# Side-chain swaps in a nanobody against a gene transfer agent family protein

The target is a gene transfer agent family protein from Brucellaceae: MTEVPFSQVTQPFGDADYVFALSWAGAQEWEDKTGRSLFQTFNAMVTHQDGLVSDVREIIRIALIGGGLAPTEALKLVRRYVENRPLAETIPIALTAVEAFLFGTDGEKPEKPATDE

The starting nanobody, numbered sequentially along its chain: EVQLVESGGGLVQPGRSLTLSCAASGFTISTYLMTWYRQAPGKQRELVAFIYYGITNYADSVKGRFTISRDNAKNSIYLQMNSLRPEDTALYYCAAAKGILDWYNGDPDYWGQGTQVTVSS

Computed backbone of the complex, before any changes:
Amino acid sequence: MTEVPFSQVTQPFGDADYVFALSWAGAQEWEDKTGRSLFQTFNAMVTHQDGLVSDVREIIRIALIGGGLAPTEALKLVRRYVENRPLAETIPIALTAVEAFLFGTDGEKPEKPATDE
Amino acid sequence: EVQLVESGGGLVQPGRSLTLSCAASGFTISTYLMTWYRQAPGKQRELVAFIYYGITNYADSVKGRFTISRDNAKNSIYLQMNSLRPEDTALYYCAAAKGILDWYNGDPDYWGQGTQVTVSS
């Protein structure tokens, strides 16, 4: 246990609130496995263009693991609450997890530049 | 007081260019998802382009003709509109969302009042 996840977001999902945290290792594994850019996938999900349905499921699964769930538990949750539900219910969860990884949370986003004006 | 103020609209001939500006006051745009929308009379509001950090996106109808940009030092975004067509005629306005969820839900935190663009022979 060597670091506190900077990308941690707690959100309702299925039956409870869960912690979603993409780690560097998780994001890199996802990109290696899929051969696609996480940045471009974020854009595709935002615009509902070129995104794969599996991207939503896999991002949520990996983020649940990064938030502390065992891999088997994360898999059960995504099967129950992503694969068996309309995708519109879970796209926002995937988006906020990726947003937090890319840009930080509200409390961890880069401090806005001091206005020099 | 938070404001978004658009400018640069006007009457232009088809094929010409315009640059719209959206200046923000009362908050800093650098961490916001900034969007240009347009609405023609009797039509639904249409997303034109957004910029969020280094990510940009465009509606298919304007891709390749319009460019969104951001100048954090001036706390402003811009919309460069090239090769204008009569169907681009609309009220153009900007909006600011604190994060992706607010934008995705169609509930930006701040809205401008708009600037009219009219493309006519």

All structures and binding outcomes here are predicted by computation, and none is measured.

Candidate 1. For the binder carrying T28W+F50S+G99K, predicted association with the target is strongly disfavored relative to the starting design, which remains the baseline. Binder F50 rests against target V46, while T28 grazes target K112 and G99 grazes target E99 and K109. The variant has no reliable pose. Lost hydrophobic packing or added bulk could be responsible, but the swaps are not separated.

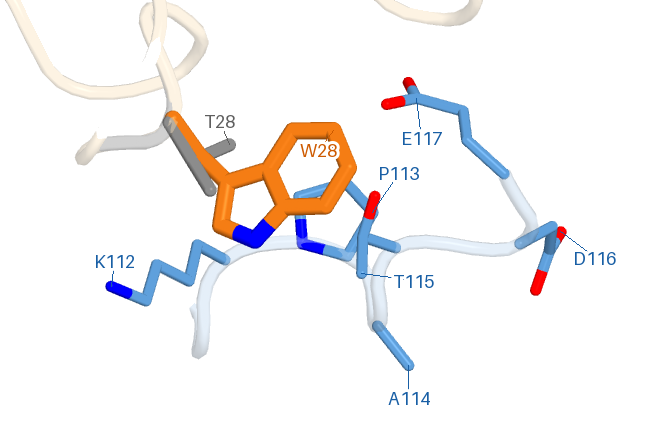
T28W laid onto the earlier pose near target K112 to E117, with the old side chain gray, the new one orange and target residues blue. Throughout, dashed lines are the polar contacts of just the one model drawn; a bond that most other predictions lack is treated as absent in the text.

Candidate 2. Under I55L, predicted affinity holds about steady, and the baseline stays. In CDR2, isoleucine lies against target F42 and N43. Leucine keeps F42 but loses N43, and binder Y53 picks up target K109. This helical patch seems to tolerate a differently branched hydrophobic side chain.

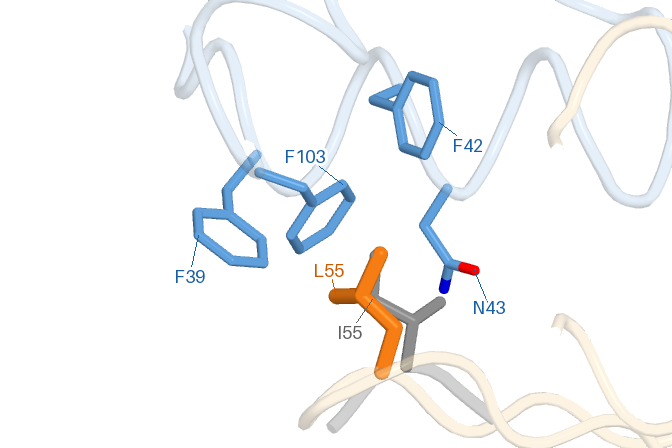
I55L beside target F39, F42, N43 and F103.

Candidate 3. With W103H, the binder is predicted to rank alongside the baseline, so the swap is not kept. The CDR3 tryptophan leans on target V46, which the smaller histidine only brushes, and binder Y52 stops packing against target E99. The large indole ring appears dispensable.

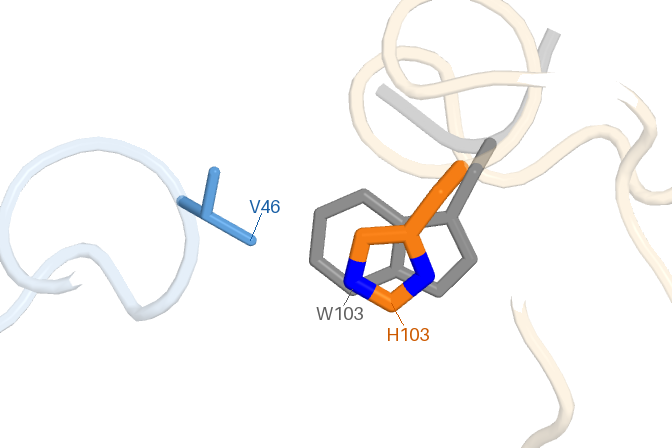
W103H next to target V46.

Candidate 4. Variant I55D shows a large computed loss in affinity and is dropped. Isoleucine covers target F42 and N43, whereas the aspartate variant cannot be placed with confidence. Since leucine is tolerated here, the likely cost is setting a short, charged group, which prefers water, against a phenyl ring.

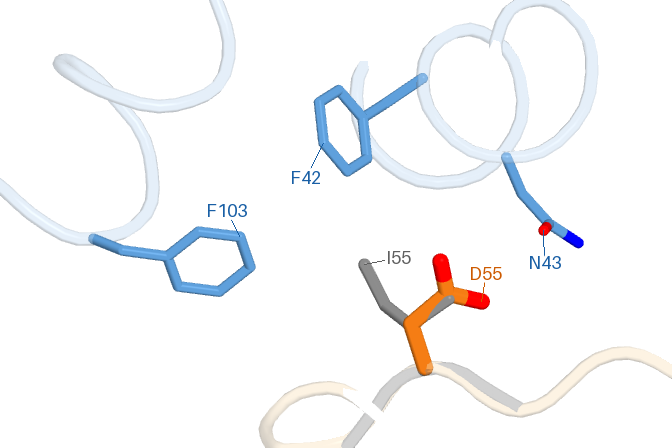
I55D overlaid on the earlier pose, with target F42, N43 and F103.

Candidate 5. Put simply, F50H+Y53I is expected to make this binder stick less tightly, and the baseline stands. Binder F50 contacts target V46, Y53 contacts target F103, and no dependable pose emerges without them. A more polar ring at 50 and the loss of a ring at 53 may each weaken CDR2 packing.

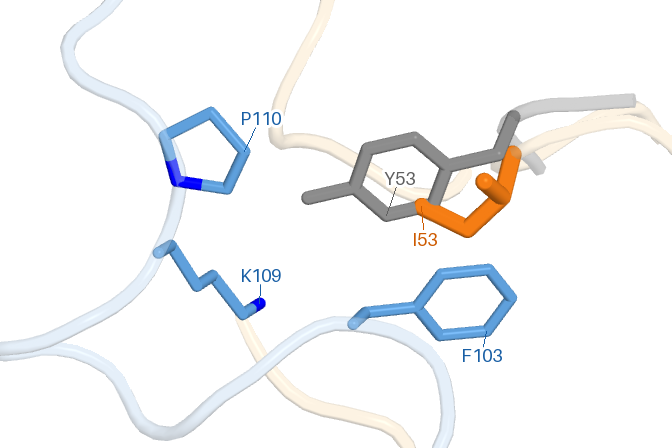
Y53I laid onto the earlier pose near target F103, K109 and P110.

Candidate 6. For I100P+L101G+D109I, modelled association is disfavored, and the swaps are discarded. Binder I100 nestles among target F42, V46, L95, T96 and E99, with a backbone hydrogen bond to E99. Binder L101 makes only glancing contact, and D109 none that lasts. The new pose is uncertain. Proline has no backbone NH to donate and glycine loosens a loop, so either could unsettle CDR3.

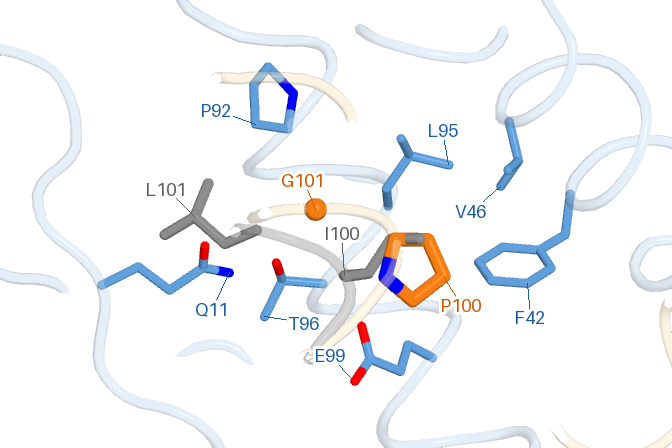
I100P+L101G among target F42, V46, P92, L95, T96 and E99.

Candidate 7. Under T31V+Y53I+N57G, predicted affinity goes down sharply, leaving the baseline in place. Binder T31 skims target K109 and P110, Y53 meets target F103, and N57 meets target T47. The variant finds no convincing pose. Y53I is again a suspect, though glycine also removes the side chain facing T47.

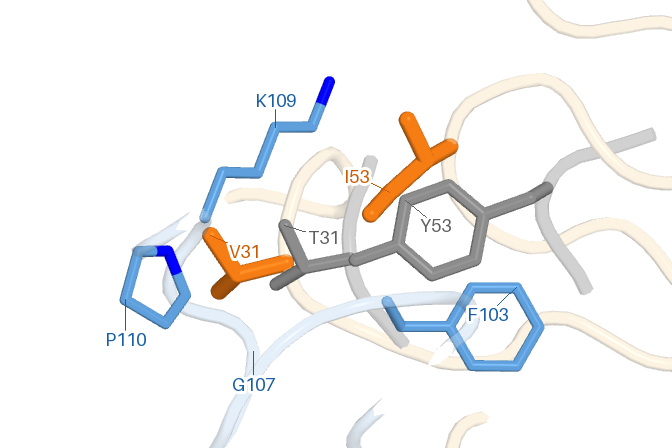
T31V+Y53I with target F103, G107, K109 and P110.

Candidate 8. With S30M+I100V, the binder is expected to rank level with the baseline, which is retained. Neither residue at CDR1 position 30 steadily touches the target. Binder V100 gives up target T96 but preserves the other packing and the backbone hydrogen bond to target E99, suggesting that a smaller branched side chain suffices.

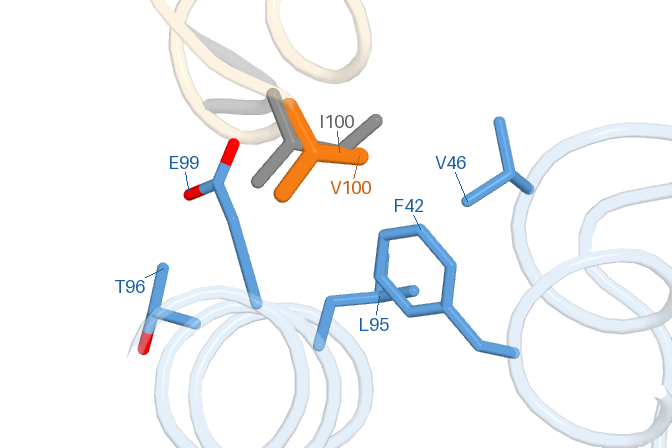
I100V against target F42, V46, L95, T96 and E99.

Candidate 9. Variant Y53V gives a large predicted loss in affinity and is set aside. Tyrosine lies against target F103, and with valine the binding pose is unresolved. This single swap isolates position 53: a short aliphatic group probably cannot replace the reach and flat surface of the ring.

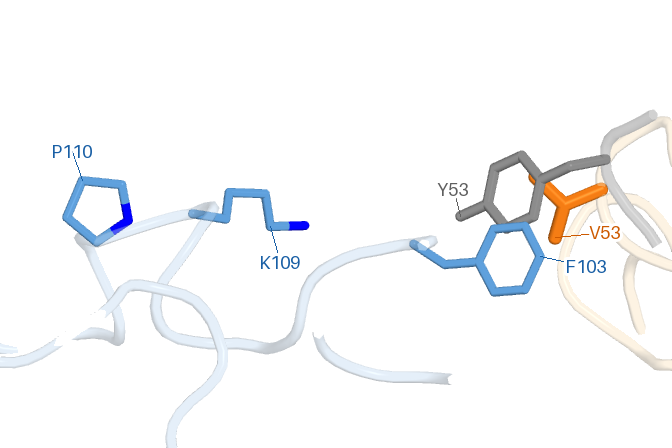
Y53V near target F103, K109 and P110.

Candidate 10. Y104E makes the modelled binder stick far less tightly, so tyrosine stays. This CDR3 residue spreads across target H48, I91, P92 and L95. Glutamate yields no trustworthy pose, plausibly because that mostly nonpolar surface offers little compensation for burying a charge.

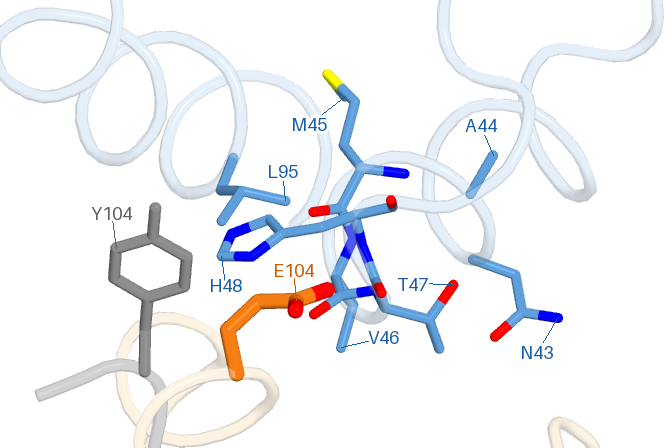
Y104E superimposed on the earlier pose, beside target N43 to H48 and L95.

Candidate 11. For the binder carrying Y52W+Y53D+I55L, computed association is heavily disfavored, and the baseline is unchanged. Binder Y52 fits against target F42, E99 and F103 and hydrogen-bonds to target E99 and K109. The variant cannot be reliably positioned. I55L is neutral alone, so suspicion falls on the bulkier, hydroxyl-free ring at 52 and the charge at 53, next to target F103.

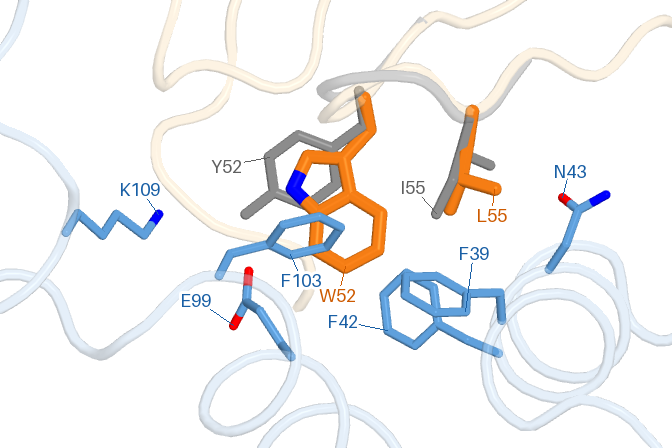
Y52W+I55L laid onto the earlier pose, with target F42, N43, E99, F103 and K109.

Candidate 12. Under L33V+G99R, predicted affinity goes up, and this becomes the baseline. Where binder G99 only grazes the target, R99 forms a salt bridge with target D106. The pose shifts, and binder K98 also pairs with D106. Charge pairing with this acidic loop is a plausible cause. Binder position 33 makes no steady contact before or after, but an indirect contribution cannot be excluded.

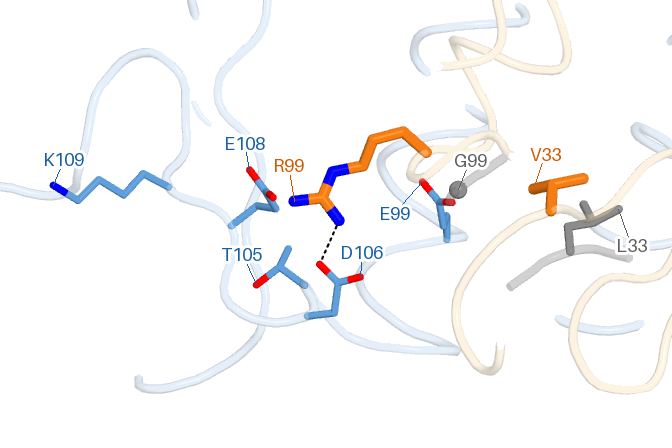
L33V+G99R with target E99, T105, D106, E108 and K109.

Candidate 13. With Y53G+R99N+Y104R, the binder is predicted to rank far below the baseline, and nothing carries forward. The swaps remove the ring against target F103, the charge paired with target D106, and the ring over target I91, P92 and L95. No clear pose results. Candidates 9 and 10 suggest that either tyrosine swap could be costly.

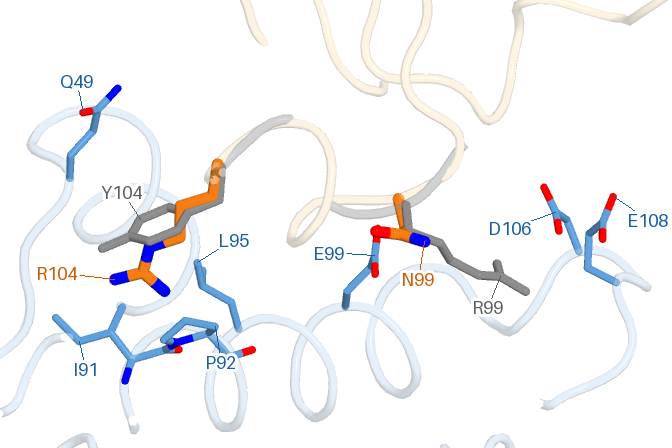
R99N+Y104R overlaid on the earlier pose near target I91, P92, L95 and D106.

Candidate 14. Variant N57D shows essentially no change in computed affinity and is not adopted. Although the pose shifts, aspartate sits against target T47 as asparagine does. The side chains are similar in shape, which may matter more here than charge.

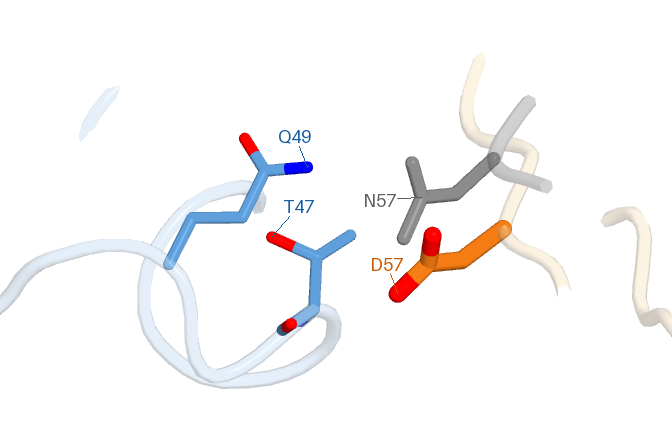
N57D beside target T47 and Q49.

Candidate 15. Put simply, L101R is predicted to make this binder stick more tightly, and it joins the baseline. The CDR3 leucine packs against target P92, whereas arginine hydrogen-bonds to target Q11. Binder Y52 loses its packing against target E99. Reaching a polar partner with a long side chain may outweigh those losses.

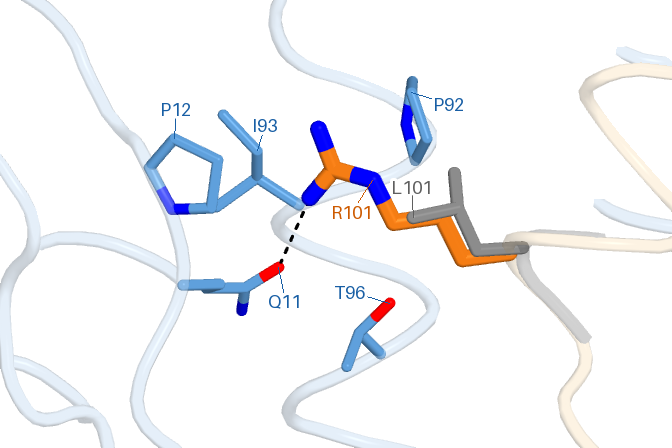
L101R among target Q11, P12, P92, I93 and T96.

Candidate 16. For F50Y, modelled association is strongly disfavored, so phenylalanine stays. Either ring rests on target V46, and the variant even adds packing of binder Y52 on target E99 and binder R101 on target Q11. The contacts do not explain the loss. An awkwardly buried hydroxyl is one possibility.

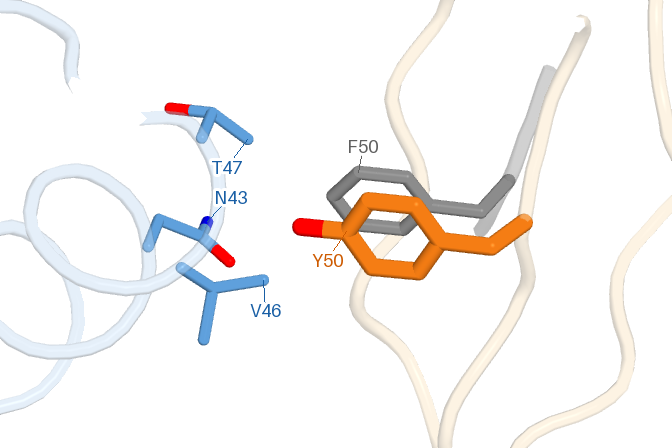
F50Y next to target N43, V46 and T47.

Candidate 17. Under R101L+W103H+Y104L, expected affinity rises, and all three swaps enter the baseline. Binder position 101 trades its hydrogen bond to target Q11 for packing on target P92 and L95. Binder H103 has no steady contact, and L104 only skims target V46, H48 and L95, replacing the broad tyrosine contact. In the shifted pose, binder Y52 regains packing on target E99, while F50 leaves target V46 and I100 leaves target L95. With so much packing lost, the contacts do not readily explain the gain. CDR3 may simply sit better as a whole.

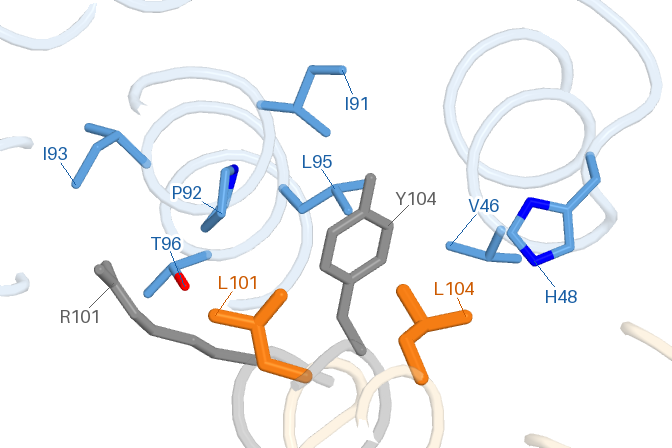
R101L+Y104L with target V46, H48, I91, P92 and L95.

Candidate 18. With D107N, the binder is predicted to rank alongside the baseline, and aspartate is retained. The pose shifts, but neither side chain holds a target contact, so the charge at this CDR3 position seems to matter little.

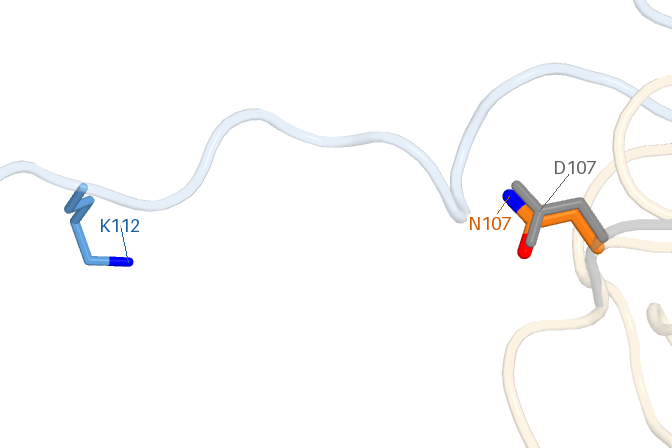
D107N near target K112.

Candidate 19. Variant R99G+L104Y+P108E gives a large computed loss in affinity and is rejected. Binder R99, by now only brushing target E99, G104 and K109, gives way to a glycine that grazes E99. Binder Y104 packs against target V46, H48, I91 and L95 and hydrogen-bonds to H48, while position 108 still has no steady contact. As the pose moves, binder F50 regains target V46, I55 trades target V46 for F103, and Y52 loses target F42. Disturbed CDR2 packing or the loss of proline's rigidity might outweigh the added contacts.

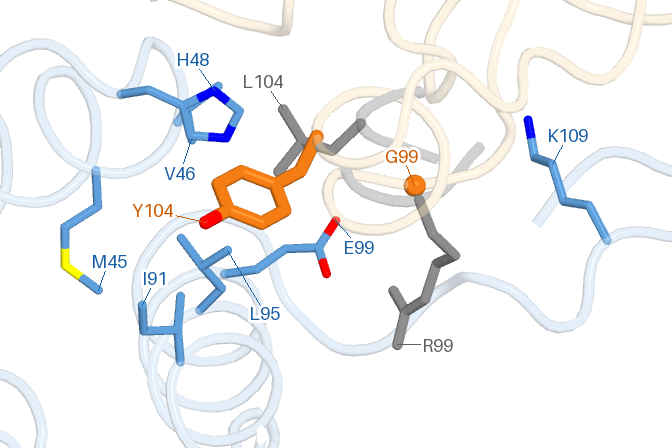
R99G+L104Y among target V46, H48, I91, L95, E99 and K109.

The best design overall is candidate 17, which differs from the start by L33V+G99R+W103H+Y104L. It is predicted to bind far better than the starting nanobody, with moderate confidence in the modelled interface.

Its sequence: EVQLVESGGGLVQPGRSLTLSCAASGFTISTYVMTWYRQAPGKQRELVAFIYYGITNYADSVKGRFTISRDNAKNSIYLQMNSLRPEDTALYYCAAAKRILDHLNGDPDYWGQGTQVTVSS

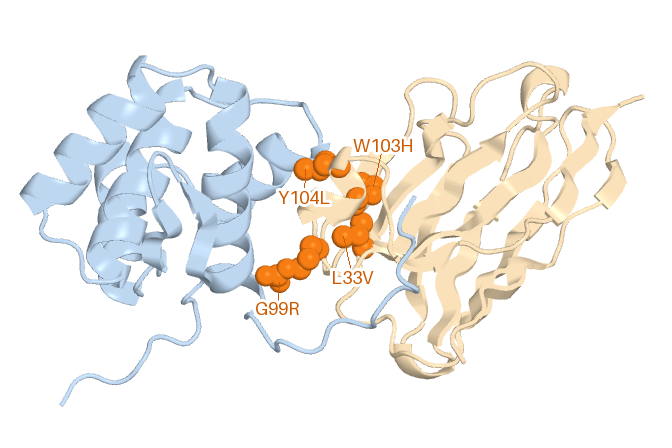
The whole final complex, with the target pale blue, the binder pale orange and the side chains of L33V+G99R+W103H+Y104L as orange spheres.

The predictions favor a binder that covers the target's hydrophobic helical surface with aromatic and branched side chains. In CDR2, that means Y52 against target F42 and F103 with a hydrogen bond to target E99, Y53 against target F103, isoleucine or leucine at 55 over target F42, and asparagine or aspartate at 57 by target T47. In CDR3, isoleucine or valine at 100 fits against target F42 and V46 while its backbone bonds to target E99. Position 101 depends on its neighbors, with arginine reaching target Q11 in one setting and leucine covering target P92 and L95 in another.

Along the target's charged loop, the predictions favor complementary charges. In the best design, binder K98 pairs with target D106 and binder D102 with target K109, while binder Y32 and Y110 rest on target P110. Arginine at binder position 99 also appears useful, although it is never tested alone.

The predictions disfavor an acidic residue at binder position 55 or 104, removal of the ring at 53, and replacement of F50, even by tyrosine. Large aromatics at binder positions 103 and 104 appear unnecessary when the loop changes together, and added contacts alone do not ensure better predicted binding.